The target is the mRNA interferase MazF from Alicyclobacillus.

Target sequence: MKMKHKIVLLPFPFDDLQSHKVRPALCLTEPISAHDHVVVAFISSQVPLHPLPTDIVLHAATDTFTLTGLKVSSVIRLHRMVSITTKIIRYELGHISDETRDLVASKLIQLFDIQHHLQ

Starting minibinder sequence: MSEEEIFREYMLYMALYRQLFIRLFKRNGLLDPDDDDLSDEQERIFIEIAQKLVKGSPEAKDIATRFLQSDFEDDEKLIDEFAKLFREAQQ

Predicted structure:
């Protein structure tokens, strides 16, 4: 099954498999390595008043919001990425729209400061 | 290296460096053992230095690759090696 662009629930902290707390995250990659790791960016329901340039706000009023499986307006915090094993994924909530996929790609280029390597 | 390969490499190593950074901060008492959330200031410092390491430190990539290959095993030596490179990049 494809993982990239899916929104999933992970334990929080992500190294504590016994935690009752979960946090949504966006899968940024397909499984990488022999250990089936996926890079994810955490999602927060606490949308900041002044989002970072690399934040992506998912507004509940947007037509495609229901694709995400999220319940309230949220922010994808692209700077908060970690590599996790797919074995800790508790549940798949949904996925992001094509427009949001394009925005993620552009924001990652900005975050990594790699525009010159891509031209 | 293709555009996709560059993109994937940056994502992988930025994520691994963040995990090593979090472990270092927990070990030094700068984060609660039960917390993976860096403050906004800590995140900003991390991102600045981690970008330098991805662009210019084959040694940092080696440490991160060994960390990944061990399936994130807590290794005090790896954390010490990473801490040294991280401090050097701050200067």
């Amino acid at each position: 099954m494809k993982m990239k662009h899916k929104i999933v629930l992970l334990p929080f902290p992500f190294d504590d498999l016994q935690s009752h707390k979960v946090r949504p995250a966006l899968c940024l990659t397909e499984p990488i390595s022999a250990h089936d790791h996926v890079v994810v960016a955490f999602i927060s329901s606490q949308v900041p008043l002044h989002p970072l340039p690399t934040d992506i706000v998912l507004h509940a009023a947007t037509d495609t919001f229901t694709l995400t499986g999220l319940k309230v307006s949220s922010v994808i915090r692209l700077h908060r990425m970690v590599s996790i094993t797919t074995k800790i994924i508790r549940y798949e909530l949904g996925h992001i729209s094509d427009e949001t996929r394009d925005l993620v790609a552009s924001k990652l280029i900005q975050l990594f400061d790699i525009q010159h390597h891509l031209q | 290296m293709s555009e996709e390969e560059i993109f994937r490499e940056y994502m992988l190593y930025m994520a691994l460096y963040r995990q090593l950074f979090i472990r270092l901060f927990k070990r030094n008492g700068l984060l609660d053992p039960d917390d993976d959330d860096l403050s906004d200031e800590q995140e900003r410092i991390f991102i600045e230095i981690a970008q330098k390491l991805v662009k210019g430190s084959p040694e940092a990539k080696d440490i991160a690759t060994r960390f990944l290959q061990s399936d994130f095993e807590d290794d005090e030596k790896l954390i010490d090696e990473f801490a040294k490179l991280f401090r050097e990049a701050q200067q």

All structures and outcomes here are computed, not measured, and real binding may differ.

The first step is Y10V/Q19M, and the modelled complex is likely looser than with the starting design, which remains the baseline. In the binder's first helix, Tyr10 lies against target Phe112 and Ile114, while Gln19 touches target Val82 and hydrogen bonds to the Ser83 backbone. Valine has less reach and methionine lacks the amide, so either could be responsible. The variant cannot be placed reliably on the target.

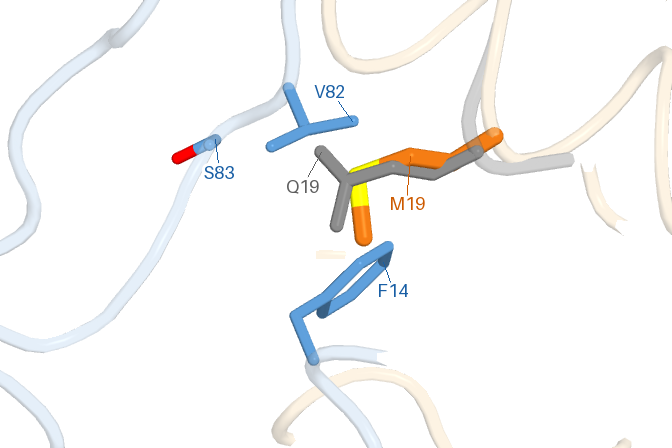
Q19M near target Phe14, Val82 and Ser83, with the old side chain gray, the new one orange and target residues blue. Throughout, dashed lines are the polar contacts of just the one model drawn; the discussion ignores those that don't recur across predictions.

There is reason to expect that D34V/D35A weakens binding, and the pair is dropped. Both aspartates sit in a binder loop and only graze the target around Pro13. The variant's binding position is uncertain, and such slight contacts do not explain the loss.

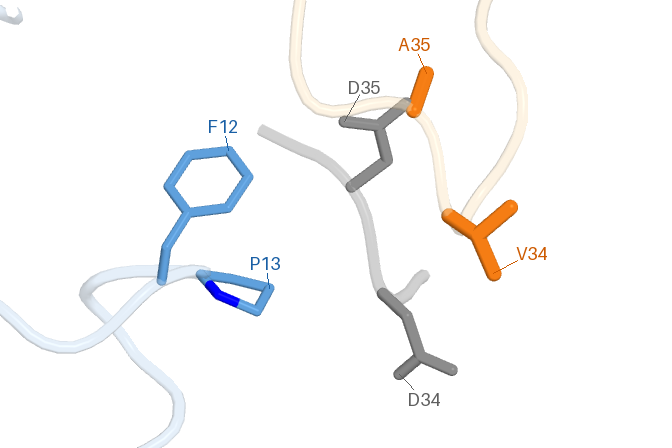
D34V/D35A beside target Phe12 and Pro13.

With D37V/E43I in place, the binder is predicted to bind far worse, so the baseline stands. Asp37 in the loop forms salt bridges with target Arg23 and Arg80, and Glu43 in the second helix also pairs with Arg80. No dependable complex emerges, perhaps because hydrophobic side chains leave these arginines without polar partners.

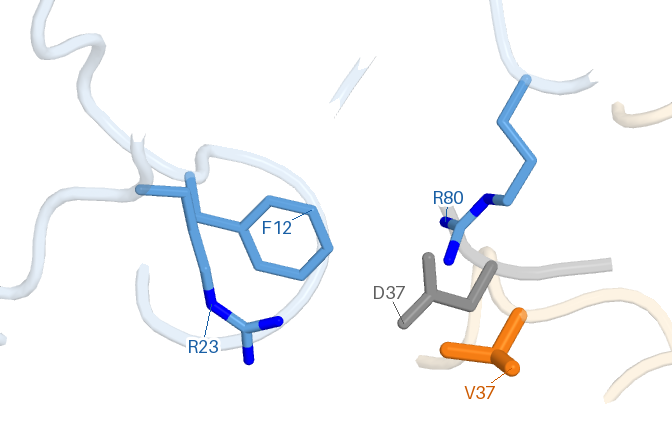
D37V with target Phe12, Arg23 and Arg80.

The modelled complex bearing Q51K is likely much tighter, and this becomes the baseline. Like the glutamine, the lysine in the second helix hydrogen bonds to the backbone of target Leu111, and it adds packing against Phe112. That seems little for so large a gain, but a positive charge near target Asp113 may also help.

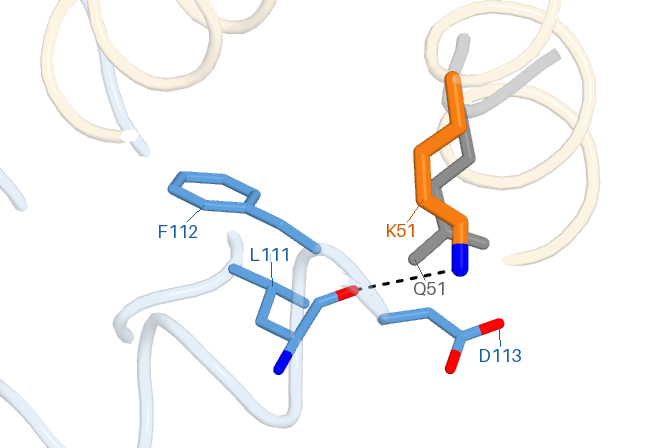
Q51K with target Leu111, Phe112 and Asp113.

D71T is expected to make binding neither stronger nor weaker and is not kept. Binder Asp71, in a loop, rests on target His35 and hydrogen bonds to His37, whereas threonine only brushes His35. Binder Asp36 also loses contacts with target Pro13 and Phe14. These interactions appear dispensable here.

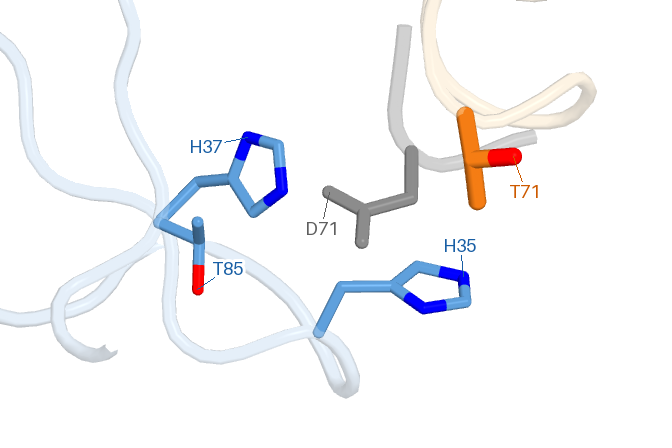
D71T near target His35, His37 and Thr85.

With M14F/R18Q, the binder is predicted to bind better, and both first-helix edits are carried forward. Met14 reaches only target Phe112, while the phenylalanine ring also meets His79, Met81 and Leu111. Arg18 sits close to the like charge of target Arg80, whereas glutamine hydrogen bonds to that arginine and to the backbones of His79 and Met81. Fuller packing and relief of repulsion could both contribute.

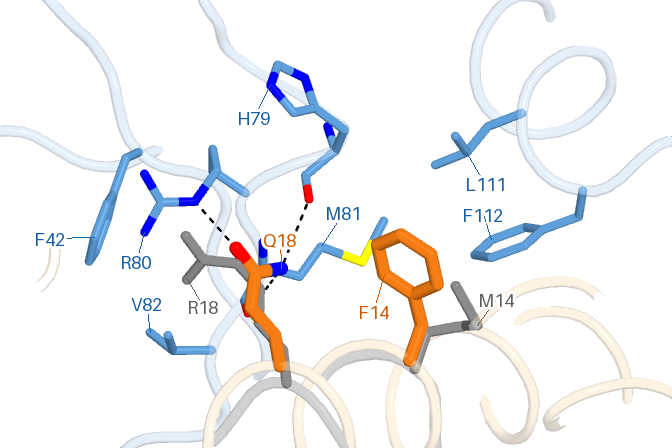
M14F/R18Q among target His79, Arg80, Met81, Leu111 and Phe112.

Y10W/Q19L gives a complex predicted to be looser than with the baseline and is set aside. Tryptophan keeps the tyrosine's contacts and adds target His117. Leucine still touches target Phe14 but gives up Val82 and the hydrogen bond to the Ser83 backbone. That lost bond is a possible cause, although the tryptophan may share the blame.

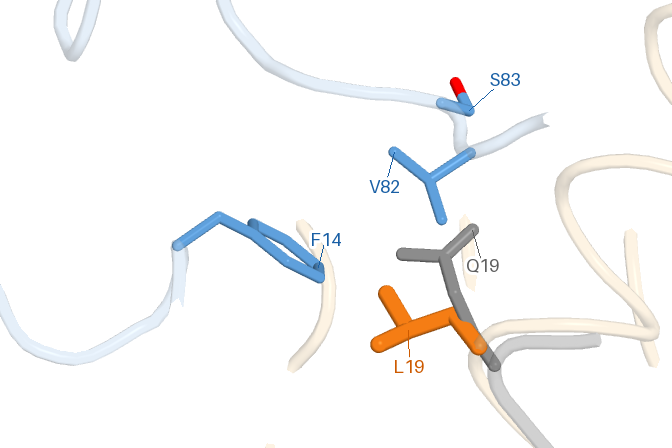
Q19L with target Phe14, Val82 and Ser83.

There is reason to expect that F14M/F46Y weakens binding greatly, and neither edit is retained. Back at binder position 14, methionine holds target Met81 and Phe112 but loses His79 and Leu111. Position 46, in the second helix, skims target His79 with either ring. The contacts point toward the lost packing at 14, though an effect of the tyrosine cannot be excluded.

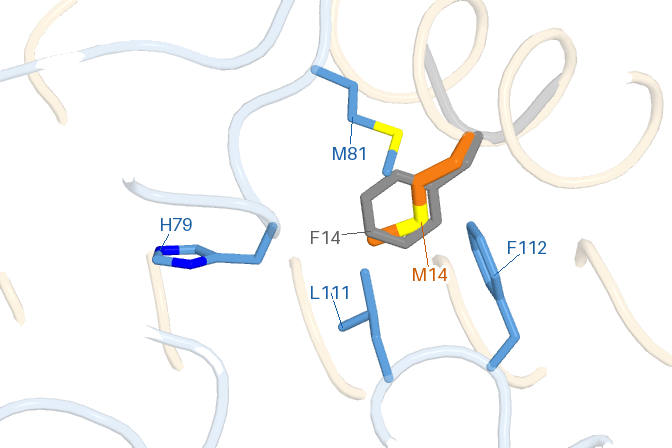
F14M against target His79, Met81, Leu111 and Phe112.

Carrying D37K/I47Q, the binder is predicted to bind much worse, leaving the baseline unchanged. The salt bridge from Asp37 to target Arg23 disappears, and lysine finds no stable partner. Glutamine at 47, in the second helix, touches target His79 as isoleucine does. A positive charge facing arginines is the more obvious liability, but the edits are not separated.

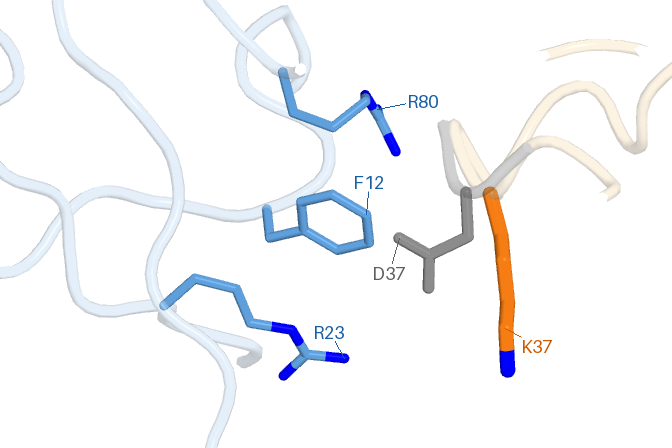
D37K near target Phe12, Arg23 and Arg80.

The computed complex with Q19N is likely tighter, and it becomes the baseline. Asparagine preserves the hydrogen bond to the target's Ser83 backbone and the contact with Val82, trading a contact with target Phe14 for one with Ser83. Binder Leu16 and Gln18 gain packing on the same strand, suggesting that the shorter amide lets the helix settle against it.

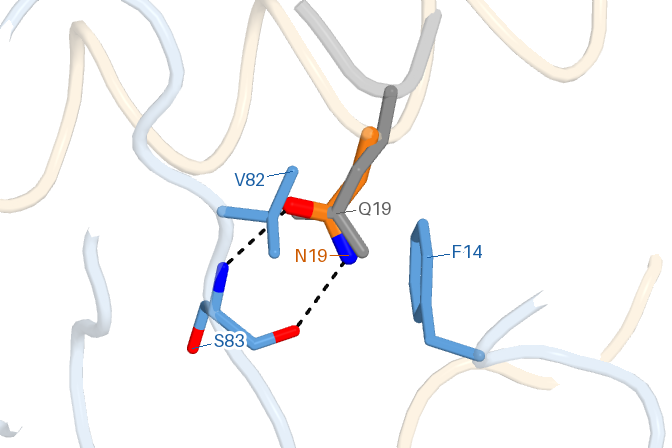
Q19N with target Phe14, Val82 and Ser83.

F7L/D35S is expected to strengthen binding, and both edits join the baseline. Leucine in the first helix keeps target Leu108, Phe112 and Ile114 but releases Ile109, while binder Met11 gains Leu108. Serine, like the aspartate, lies at the fringe of target Phe12 and Pro13. The contacts offer no clear explanation, and neither edit can be credited alone.

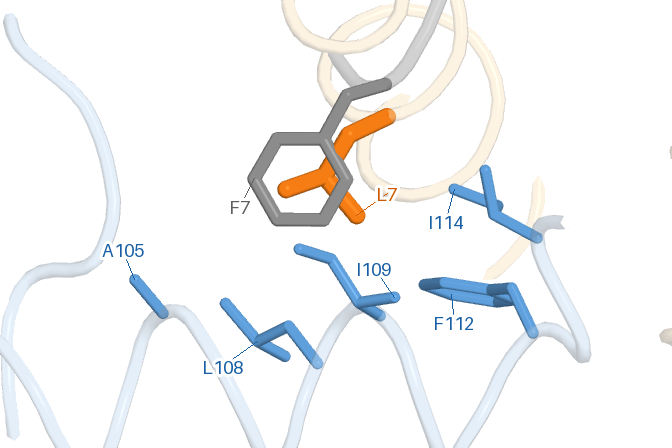
F7L among target Leu108, Ile109, Phe112 and Ile114.

With K51R, the binder is predicted to bind about the same, so lysine stays. In this baseline Lys51 both hydrogen bonds to the target's Leu111 backbone and forms a salt bridge with Asp113. Arginine keeps only the hydrogen bond, which suggests that positive charge in the vicinity matters more than that particular bridge.

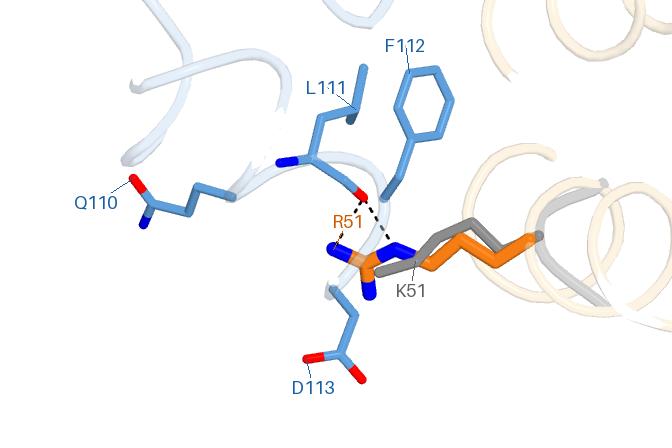
K51R beside target Leu111, Phe112 and Asp113.

The modelled complex bearing D37N is likely no different in strength, and the edit is not adopted. Asparagine still rests on target Phe12 and replaces the salt bridge to target Arg23 with a hydrogen bond. Binder Lys26 also gains a salt bridge with target Asp15. A neutral polar group seems sufficient at 37.

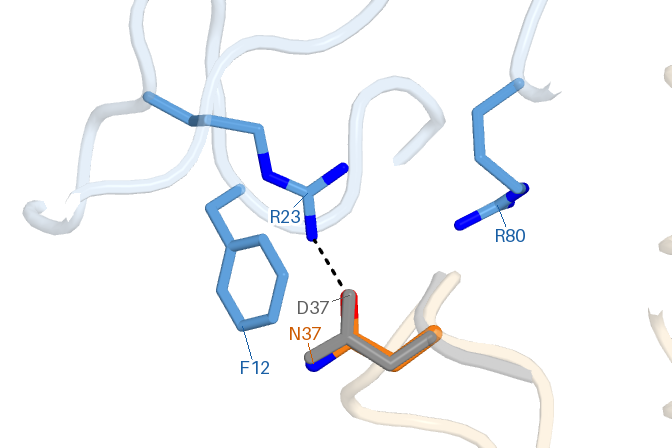
D37N with target Phe12, Arg23 and Arg80.

There is reason to expect that A15W makes binding far weaker, so alanine stays. In the first helix, Ala15 fits against target Val39, Met81 and Val82. With tryptophan the binder has no reliable placement, probably because there is no room for the large ring.

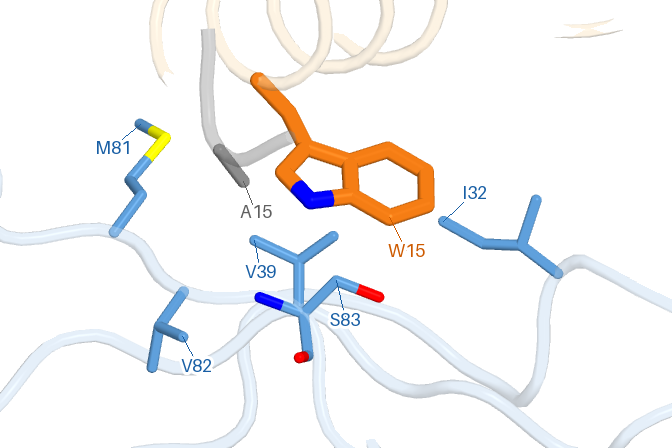
A15W facing target Val39, Met81 and Val82.

With E3Y/L68P in place, the binder is predicted to bind worse, and the pair is discarded. Near the binder's N-terminus, tyrosine keeps the glutamate's contact with target Ile114 and adds His117. In the third helix, Leu68 leans on target His37, which proline scarcely reaches. Proline may also distort that helix, since binder Asp71 loses target His35, but its effect is not isolated.

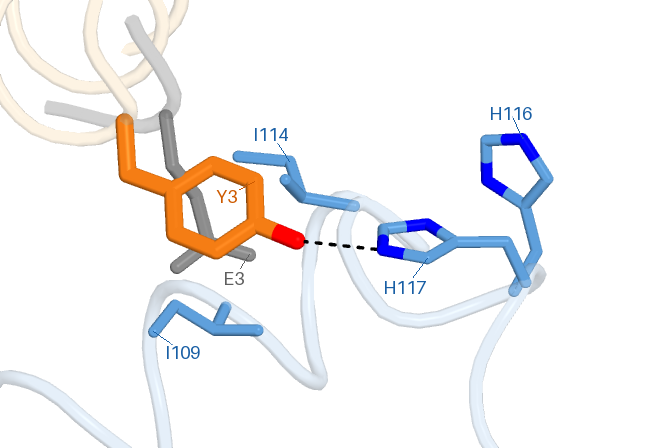
E3Y near target Ile109, Ile114, His116 and His117.

P33Y/K51E likely loosens the modelled complex, and the baseline holds. Loop position 33 only grazes target Pro13 before and after. Glutamate at 51 loses the links to target Leu111 and Asp113, and binder Lys55 loses its own salt bridge to Asp113. Repulsion from that aspartate would fit, although the tyrosine may contribute.

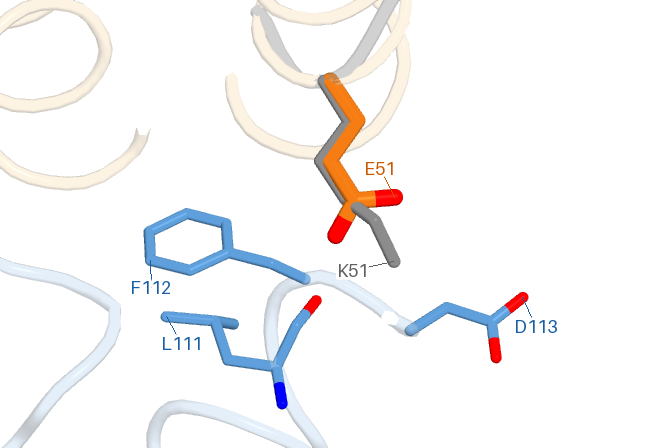
K51E beside target Leu111, Phe112 and Asp113.

D37E is expected to leave binding about as strong and is not carried forward. Glutamate keeps the contacts with target Phe12 and Arg23 and reaches Arg80 for another salt bridge. Binder Asp36 and Lys26 gain salt bridges too, yet these extra charge pairs bring no evident benefit.

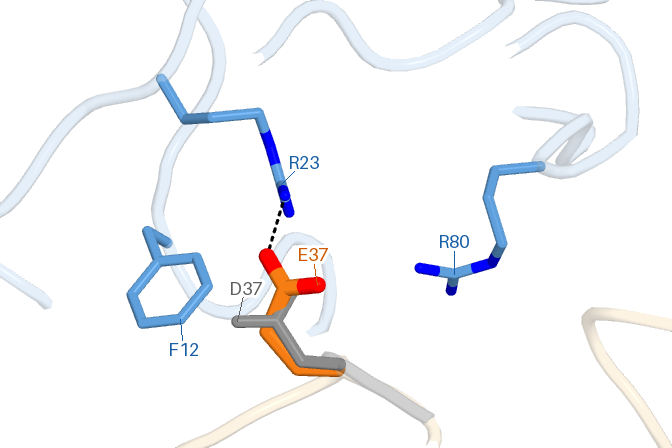
D37E with target Phe12, Arg23 and Arg80.

The best design overall carries F7L/M14F/R18Q/Q19N/D35S/Q51K. It is predicted to bind far better than the starting design, with a confidently modelled interface.

Final sequence: MSEEEILREYMLYFALYQNLFIRLFKRNGLLDPDSDDLSDEQERIFIEIAKKLVKGSPEAKDIATRFLQSDFEDDEKLIDEFAKLFREAQQ

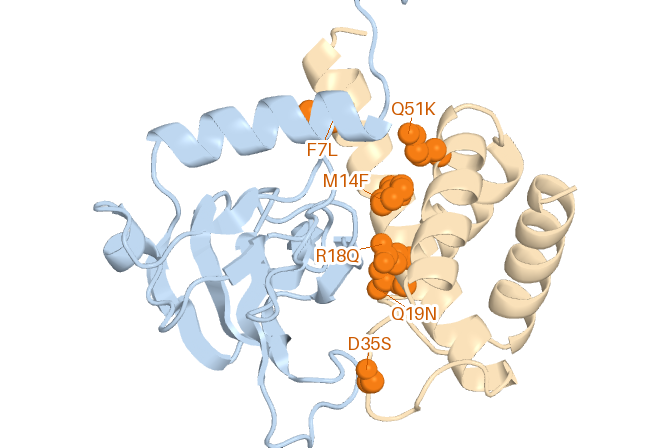
The final complex, with the target pale blue, the binder pale orange and side chains that differ from the start as orange spheres.

The predictions favor a first helix that covers the target's hydrophobic surface around Met81, Leu108, Phe112 and Ile114, using binder Leu7, Tyr10, Met11 and an aromatic ring at 14. Position 15 is best kept small. Neutral amides at 18 and 19 suit the target backbone from His79 to Ser83, with asparagine preferred over glutamine at 19. Position 51 favors lysine or arginine near the target's Leu111 backbone and Asp113, alongside binder Lys55. Position 37 accepts aspartate, glutamate or asparagine opposite target Arg23, while binder Glu43 serves target Arg77, His79 and Arg80.

The clearest thing to avoid is bulk at 15. On the evidence of paired edits, the predictions also disfavor hydrophobic side chains at 19, 37 and 43, positive charge facing the target's arginines, negative charge at 51 and proline at 68.